# An antibody Fv against dUTPase

Our target was deoxyuridine 5'-triphosphate nucleotidohydrolase, or dUTPase, from Pancrustacea, an enzyme that helps keep uracil out of DNA. The site spanned a short helical stretch, neighboring strands and several loops, with many charged side chains. Every structure and binding effect here was predicted by computer, and none was measured.

The target sequence: MPGETGCVLRFVKTTANAFSPVKGSVKAAGFDLRSAYDYEIPARGKELVKTDLQIQLPSGCYGRVAPRSGLAWKNHIDVGAGVIDEDYRGNVGVVMFNHGETSFKVCKGDRIAQLICERIFYPQLEECKELSDTERGAGGFGSTGTN

The starting antibody: VH: EVQLQQSGPELVKPGASVKMSCKASGYNTINNEIHWVKQKPGQGLEWIGYIDTFEGEIKYNEKFKGKATLTSDKSSSTAYMELSSLTSEDSAVYYCARPGTEGYWGQGTLVTVSA VL: DIVMTQSPATLSVTPGDRVSLSCRASQSVDTYLHWYRQKSHESPRLLIKYADYRMSGIPSRFSGSGSGSDFTLSINSVEPEDVGVYYCQNDYEGKTTFGSGTKLEIK

Computed backbone of the complex, before any changes:
């Protein structure tokens, strides 16, 4: 009866206010994060919403704090500063921007974001005099890089 | 402030159906779930299910599958519950509620099933 | 389904008494346990969410404790306005179950 092995996201609830991360379904991209406290985010304002979680990401991953699509579309809620480095051991916070015209209430236990463990490479930098050509070359721009 | 306004009382005959409404209004908040709860006179609270009025997700208590049908109108933030094949056992007050936020409950809709 | 067992069924007390209401779940619900009070002819009112978080506007004489399967609602000094039926409710894994209730009476 062999058990399955895989990458593991470890966590600690640092206070009694914390909620365990939960995957909404087997194939969900990330784990739901819940607010440890009540907040009111003013219209056009922002707040650091604490989860009171400490995490240990799987080796080779960074943590992405990603918005819930419904909050973005319906409530005009955006998530900023969503990169958690592999060695981060602080409180996992969700920076929430309220782009709407009315204040937005966050209640303790609300699902405020999702945490996605994303595999990345940690490349060494190498400065070159020139780079090899590609068929695309510089042709794929959307004009945003001209300045 | 969040308010849940429910439709008025219903007097219906056995075998009929009834559809009641719950309109949410007030502050902007995360949770879009409207839960439905049955309470027979002098008795406890019994969870029927919920509907997410934005995303449309529905979950039922197994006991009420086939009895209750939950729907919603996203544009008006209104949830509906239809009860079918009514019997005297369906006579109760039916509440809508938004748990996990400030614990708001509607005023209840009294359904009386009488021959 | 998770069965929520409340005890006692009825609690008759004198104003000023300290009381404890018990709620036991048939399996662990972690901290996903909430307490309501329903006064006669009123909708239920949420008192405590997530075992121990007292809602805004609820008097400090109310407190909650417990995790897993055993939970307690305490009223430090009962007042006449506290009369009503108290329900525990879990929403573990998206399913909701209410306890049978504890009726609090002043005598």
């Amino acid at each position: 009866m062999p058990g399955e092995t895989g990458c593991v996201l470890r966590f600690v609830k640092t206070t009694a206010n914390a909620f365990s991360p939960v995957k909404g379904s087997v194939k969900a991209a990330g784990f739901d994060l819940r607010s440890a406290y009540d907040y009111e985010i003013p219209a056009r304002g922002k707040e650091l919403v604490k989860t009171d979680l400490q995490i240990q990401l799987p080796s080779g991953c960074y943590g992405r704090v990603a918005p819930r699509s419904g909050l973005a579309w319906k409530n005009h809620i955006d998530v900023g500063a969503g990169v958690i480095d592999e060695d981060y051991r602080g409180n996992v916070g969700v920076v929430m921007f309220n782009h709407g015209e009315t204040s937005f209430k966050v209640c303790k236990g609300d699902r405020i974001a999702q945490l996605i463990c994303e595999r990345i490479f940690y490349p060494q930098l190498e400065e070159c005099k020139e780079l090899s050509d590609t068929e695309r070359g510089a042709g794929g721009f959307g004009s945003t890089g001209t300045n | 402030e969040v308010q849940l306004q429910q439709s008025g009382p219903e007097l219906v005959k056995p075998g009929a159906s009834v559809k009641m409404s719950c309109k949410a209004s007030g502050y902007n908040t995360i949770n879009n779930e409207i839960h439905w709860v049955k309470q027979k006179p002098g008795q406890g609270l019994e969870w029927i299910g919920y509907i997410d009025t934005f995303e449309g997700e529905i979950k039922y208590n197994e006991k009420f599958k086939g009895k209750a049908t939950l729907t919603s109108d996203k544009s008006s933030s209104t949830a509906y519950m239809e009860l079918s094949s009514l019997t005297s056992e369906d006579s109760a007050v039916y509440y809508c509620a938004r748990p996990g936020t400030e614990g708001y409950w509607g005023q209840g809709t009294l359904v009386t099933v009488s021959a | 389904d998770i069965v929520m067992t409340q005890s006692p069924a009825t609690l008759s007390v004198t104003p000023g008494d300290r009381v404890s209401l018990s709620c036991r779940a048939s399996q662990s619900v972690d901290t996903y346990l909430h307490w309501y009070r329903q006064k006669s002819h009123e909708s239920p009112r949420l008192l405590i969410k997530y075992a121990d978080y007292r809602m805004s506007g609820i008097p400090s004489r109310f407190s909650g404790s417990g995790s897993g399967s055993d939970f307690t609602l305490s009223i430090n000094s009962v007042e006449p306005e506290d009369v009503g039926v108290y329900y525990c409710q879990n929403d573990y894994e998206g399913k909701t179950t209410f306890g049978s209730g504890t009726k609090l009476e002043i005598k």

Antibody residues carry HC for heavy chain or LC for light chain, numbered sequentially along each. Residues without a prefix belong to the target. Each variant was made from, and compared with, the best design so far.

## The heavy-chain loops and the helix

We begin with methionine in place of both HC Asn28 and HC Phe54, and lysine in place of LC Tyr32. The asparagine had hydrogen-bonded to Asn75 and the Lys105 backbone while resting on Phe104. The phenylalanine had covered Gly70, Trp73 and Lys74, and the tyrosine had touched Phe19. The modelled interaction became far weaker, with no reliable docking. Methionine cannot reproduce an amide's hydrogen bonding, though any of these replacements could have been responsible.

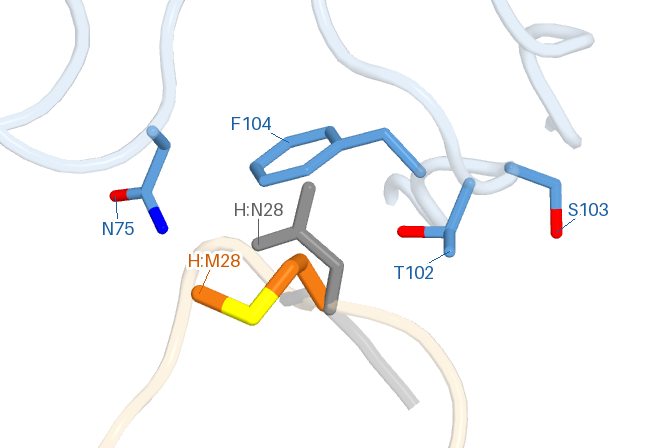
Methionine in place of HC Asn28 near Asn75 and Phe104, with the old side chain gray, the new one orange and target residues blue. Each close-up shows one of several predicted models, with close polar atoms joined by dashes; only those that persist from model to model count as bonds in the text.

Next came lysine in place of HC Ile30, which lay against Leu71, Phe104, Val106 and Asp110, and methionine in place of HC Thr101, which grazed Cys107 and Asp110. This was computed to be unfavorable. The lysine formed a salt bridge with Asp110 and the methionine leaned on the same residue, but the antibody shifted. Despite new polar contacts elsewhere, HC Asn28 lost Phe104 and its backbone bond to Lys105, and LC Lys49 lost Asp38. A long, charged side chain probably fitted this partly hydrophobic spot poorly.

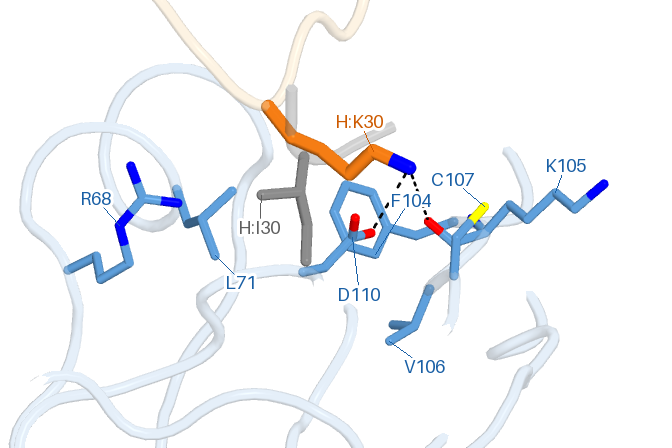
Lysine in place of HC Ile30, with Leu71, Phe104 and Asp110.

## Both chains around the Lys105–Gly109 stretch

The next variant put aspartate in place of HC Glu102, histidine in place of LC Tyr50 and glutamate in place of LC Tyr53. HC Glu102 had only brushed Cys107. LC Tyr50 had lain across Phe19, Lys108 and Gly109, while LC Tyr53 touched Lys108 and hydrogen-bonded to Asp38. The result was computed to be highly unfavorable, and the placement became uncertain. Plausibly, histidine covered less surface and glutamate repelled Asp38.

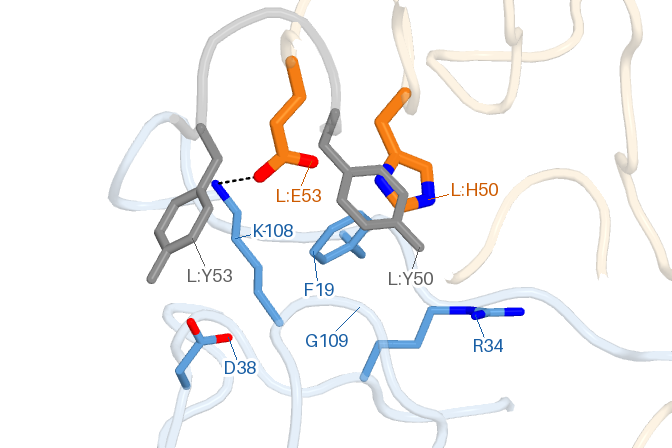
Histidine in place of LC Tyr50 and glutamate in place of LC Tyr53, near Phe19, Asp38 and Lys108.

Now consider aspartate in place of HC Thr29, a hydrogen-bond partner of the Lys105 backbone, with tyrosine in place of HC Phe54 on the helix and phenylalanine in place of HC Gly100, which had no lasting contact. The modelled interaction weakened sharply, leaving no trustworthy complex. Losing threonine's hydroxyl, or crowding a ring into a glycine's space, might explain it.

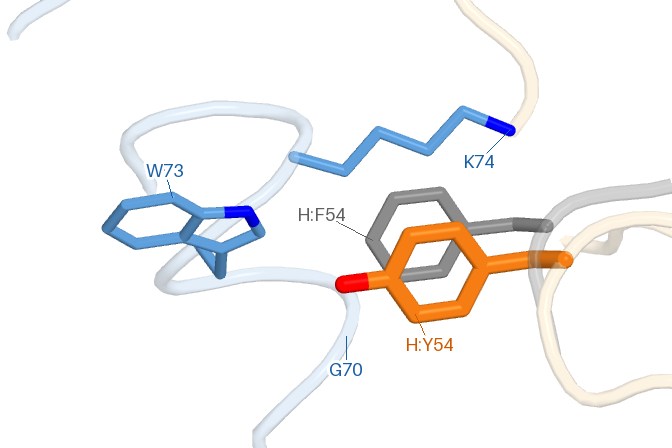
Tyrosine in place of HC Phe54, beside Gly70, Trp73 and Lys74.

What about valine in place of HC Tyr27, which rested on Lys105, and asparagine in place of LC Asp52, at the fringe of Lys108? Predicted binding was essentially unchanged, so the starting design stayed. Valine lost the contact and asparagine still skimmed Lys108, suggesting that neither original side chain contributed much.

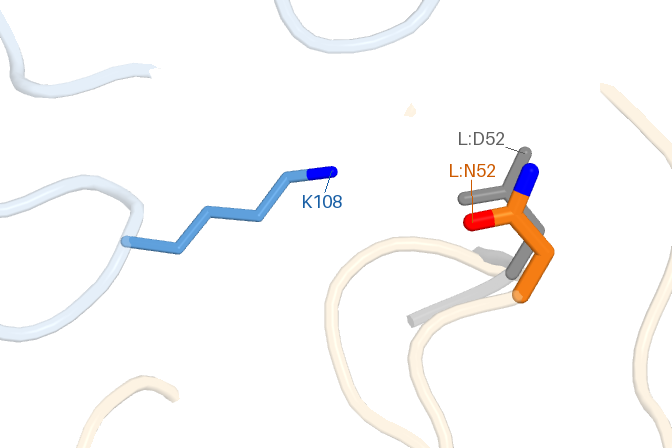
Asparagine in place of LC Asp52, near Lys108.

Another variant had aspartate in place of HC Asn32, which hydrogen-bonded to Lys74. It also had glutamine in place of LC Tyr50 and arginine in place of LC Tyr53, the rings flanking Lys108. The modelled interaction was much weaker, with no dependable fit. Aspartate beside a lysine sounds attractive, but the loss of aromatic packing may have outweighed any benefit.

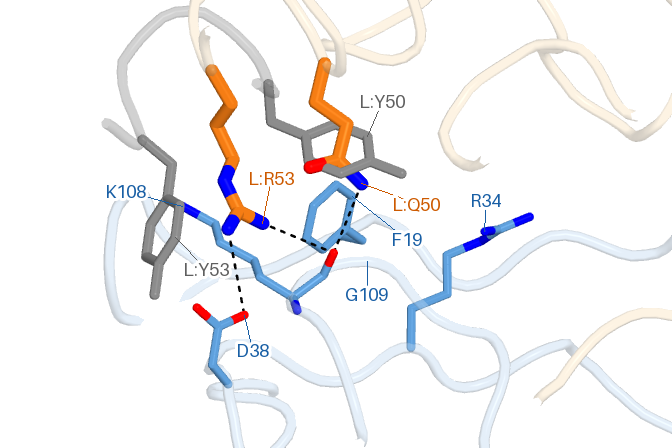
Glutamine in place of LC Tyr50 and arginine in place of LC Tyr53, near Phe19, Asp38 and Lys108.

Arginine in place of LC Tyr53, the partner of Asp38, was then paired with phenylalanine in place of HC Glu55, which had no consistent contact. This was computed to be very unfavorable, and no clear binding mode emerged. Arginine might have repelled Lys108, or the lost glutamate might have mattered on this lysine- and arginine-rich surface.

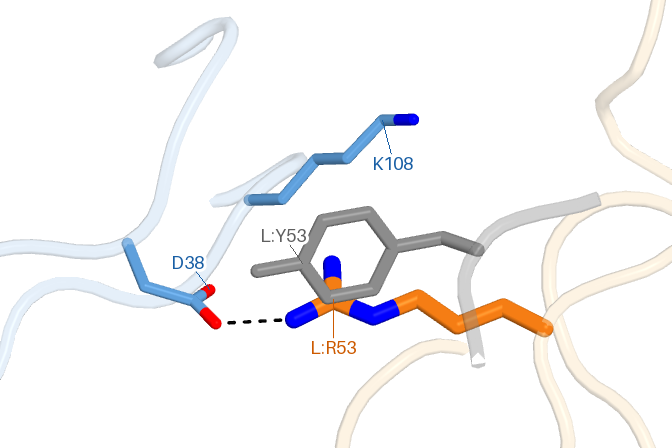
Arginine in place of LC Tyr53, with Asp38 and Lys108.

Then came aspartate in place of LC Tyr50, the ring on Phe19, Lys108 and Gly109, and serine in place of LC Asp52, which lightly touched Lys108. Predicted binding fell steeply and the docking was unresolved. Since LC Asp52 had already tolerated a replacement, the missing ring was the likelier cause.

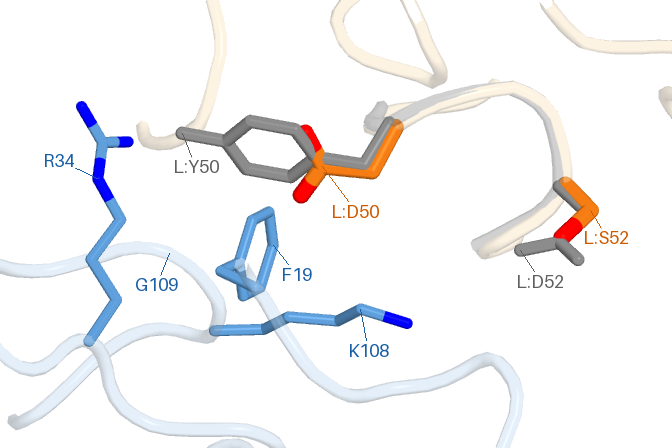
Aspartate in place of LC Tyr50 and serine in place of LC Asp52, laid onto the earlier design's pose near Phe19 and Lys108.

## The helix and the strand beside it

Tyrosine in place of HC Phe54, over Gly70, Trp73 and Lys74, returned alongside asparagine in place of LC Asp52, near Lys108. The modelled interaction held about level, and the variant was not kept. Tyrosine retained only Lys74, while asparagine grazed Ala16. That tolerance suggested that the earlier loss with this tyrosine owed more to the replacements at HC Thr29 or HC Gly100.

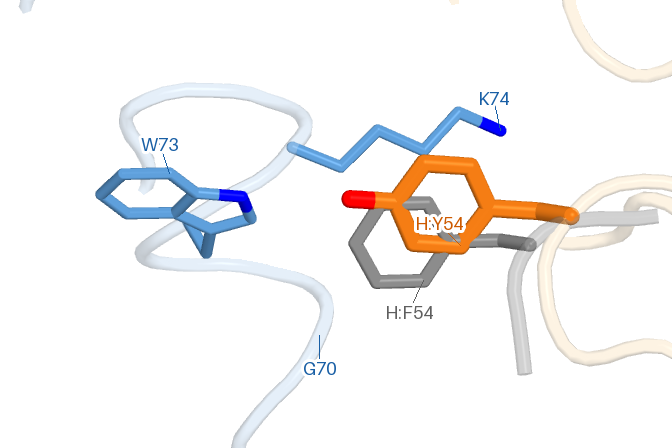
Tyrosine in place of HC Phe54, with Gly70, Trp73 and Lys74.

The following variant placed tyrosine at HC Asn28, the partner of Asn75, Phe104 and Lys105, and methionine in place of HC Thr101, on the edge of Cys107 and Asp110. It was computed to be strongly unfavorable, without a credible complex. This methionine had appeared in a docked variant before, so the bulky tyrosine was the stronger suspect.

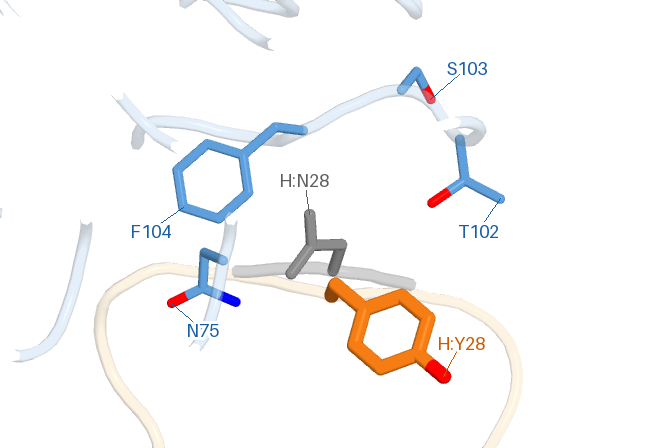
Tyrosine in place of HC Asn28, near Asn75 and Phe104.

Leucine in place of that same HC Asn28 came with alanine in place of LC Lys49, a framework residue salt-bridged to Asp38. The modelled interaction again became far weaker, and its geometry could not be trusted. Leucine approximates asparagine's shape without its polarity, which pointed to the amide, although the salt bridge was removed too.

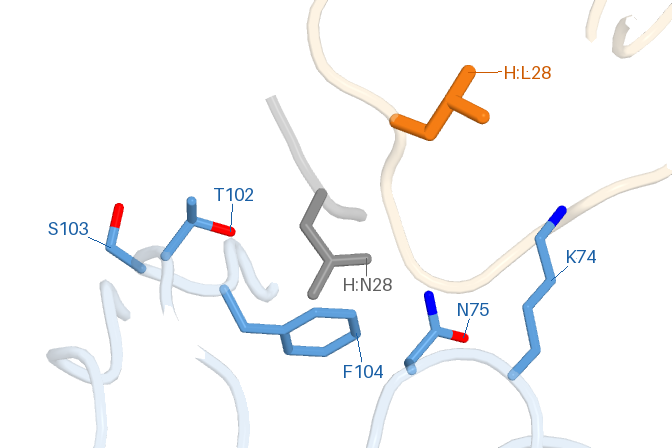
Leucine in place of HC Asn28, with Asn75, Ser103 and Phe104.

Next were lysine in place of HC Tyr27 and tyrosine in place of HC Thr29, both contacts of Lys105, plus tyrosine in place of LC Lys49, opposite Asp38. The combination was computed to be severely unfavorable, with no settled orientation. Repulsion from Lys105 or crowding against its backbone were possible reasons.

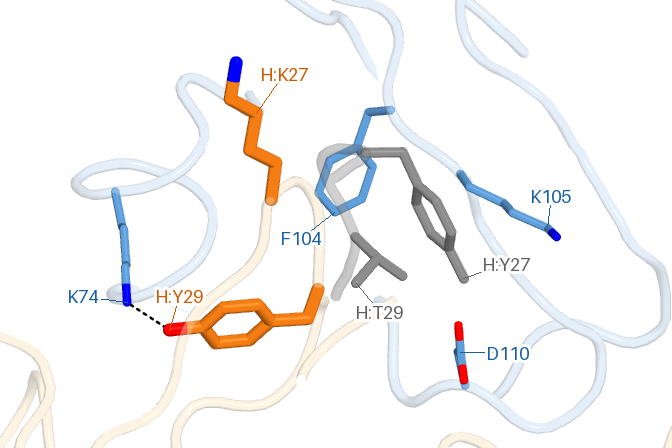
Lysine in place of HC Tyr27 and tyrosine in place of HC Thr29, near Phe104 and Lys105.

## Across the two chains

Now take isoleucine in place of HC Phe54 on the helix, glutamate in place of LC Tyr32 on Phe19, and tyrosine in place of LC Gly94, which had no stable contact. The modelled interaction got stronger, and this became the best design so far.

Isoleucine kept Gly70 and Lys74, and glutamate formed a salt bridge with Arg34. Tyrosine reached Val22, Gly24 and Arg111 and hydrogen-bonded to Asp32. Elsewhere, HC Glu33 paired with Arg111 and HC Glu55 with Arg68, while the LC Lys49 bridge to Asp38 disappeared. Matching charges and covering fresh surface probably helped, though no single replacement could be credited.

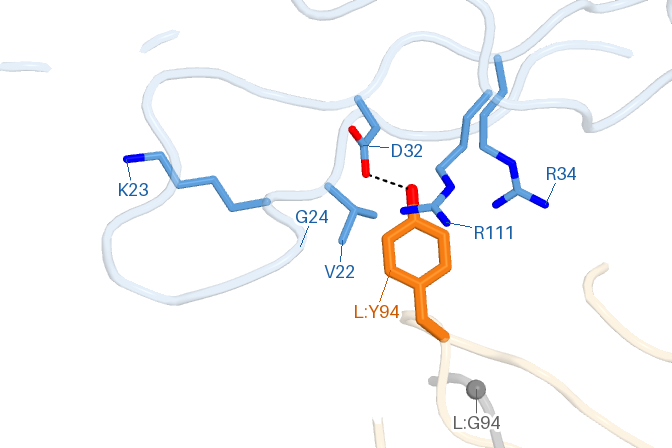
Tyrosine in place of LC Gly94, among Val22, Gly24, Asp32 and Arg111.

On that background came alanine in place of HC Ile30, then against Leu71, Phe104, Asp110 and Ile112, and proline in place of HC Glu102, which skimmed Lys105 and Cys107. The pair was computed to be favorable and was carried forward. Alanine kept Phe104 and Asp110 and gained a backbone hydrogen bond with Lys105, while proline made no steady contact. HC Thr29 also bonded to the Lys105 backbone, and HC Glu55 to Ser69. Perhaps a small side chain let the loop settle where lysine had not.

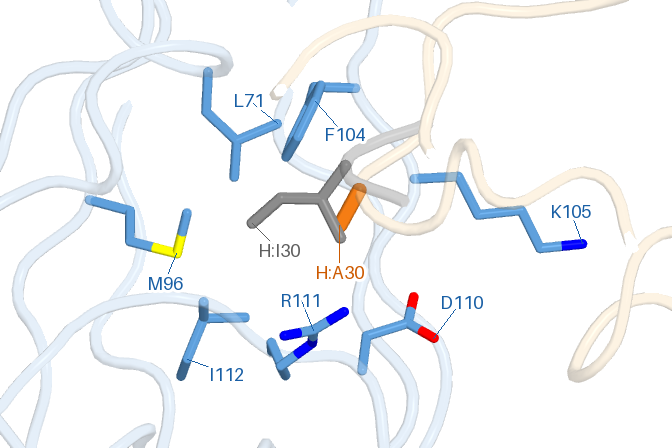
Alanine in place of HC Ile30, with Phe104, Lys105 and Asp110.

## The light-chain edge

Aspartate in place of LC Lys49, by then only a marginal contact, was combined with asparagine in place of LC Tyr53, which still engaged Asp38 and Lys108. Predicted binding hardly moved, and neither replacement was kept. Both positions let go of the target, and LC Glu93 lost Val22. Apparently these contacts were dispensable in this design.

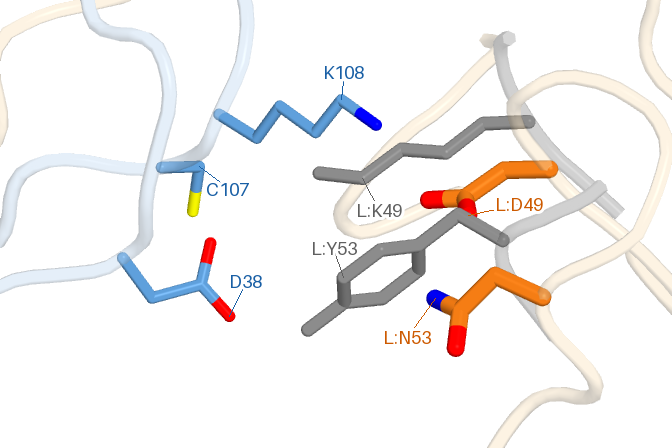
Aspartate in place of LC Lys49 and asparagine in place of LC Tyr53, near Asp38 and Lys108.

Then we had glutamate in place of LC Asp30, which was salt-bridged to Lys13 and hydrogen-bonded to Ser20, and threonine in place of LC Ala51, which had no regular contact. The modelled interaction strengthened, and both were retained. Glutamate kept the same partners and threonine found none. HC Tyr50 gained a hydrogen bond to Arg111 as HC Glu55 lost Ser69. These contacts did not clearly explain the gain.

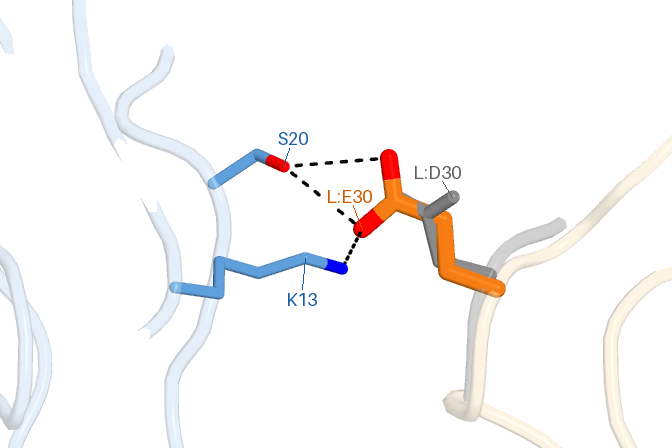
Glutamate in place of LC Asp30, with Lys13 and Ser20.

## What the predictions favored

That variant was the best overall, with a confidently modelled interface and far stronger predicted binding than the start. It carried HC Ala30, HC Ile54 and HC Pro102, plus LC Glu30, LC Glu32, LC Thr51 and LC Tyr94.

Its sequence: VH: EVQLQQSGPELVKPGASVKMSCKASGYNTANNEIHWVKQKPGQGLEWIGYIDTIEGEIKYNEKFKGKATLTSDKSSSTAYMELSSLTSEDSAVYYCARPGTPGYWGQGTLVTVSA VL: DIVMTQSPATLSVTPGDRVSLSCRASQSVETELHWYRQKSHESPRLLIKYTDYRMSGIPSRFSGSGSGSDFTLSINSVEPEDVGVYYCQNDYEYKTTFGSGTKLEIK

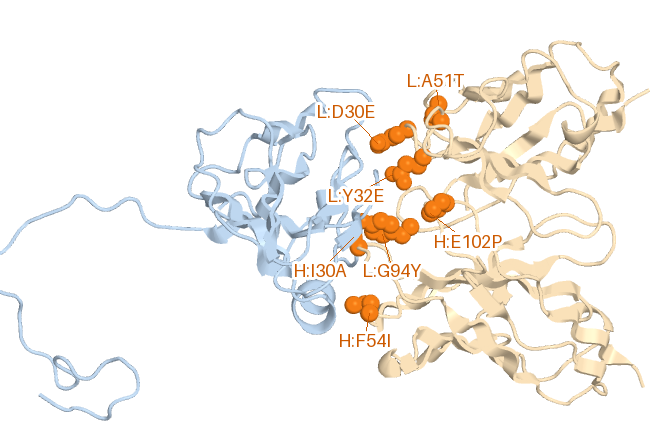
The whole final complex, with the target pale blue, the antibody pale orange and side chains differing from the start as orange spheres.

So what did this target want? The predictions favored acidic side chains facing its basic ones: LC Glu30 at Lys13, LC Glu32 at Arg34, HC Asp52 and HC Glu55 at Arg68, and HC Glu33 and HC Glu57 at Arg111. Along Phe104 and Lys105, they favored compact residues that left room for backbone hydrogen bonds, namely HC Asn28, HC Thr29 and HC Ala30. Packing came from HC Ile54 on the helix, LC Tyr50 over Phe19 and Lys108, and LC Tyr94 by Val22, with its hydroxyl available to Asp32.

The predictions argued against hydrophobic or aromatic replacements for HC Asn28, giving up LC Tyr50 or HC Thr29, lysine at HC position 30 or LC position 32, and charge at LC position 53. Those replacements always came with others, so each warning remains an inference.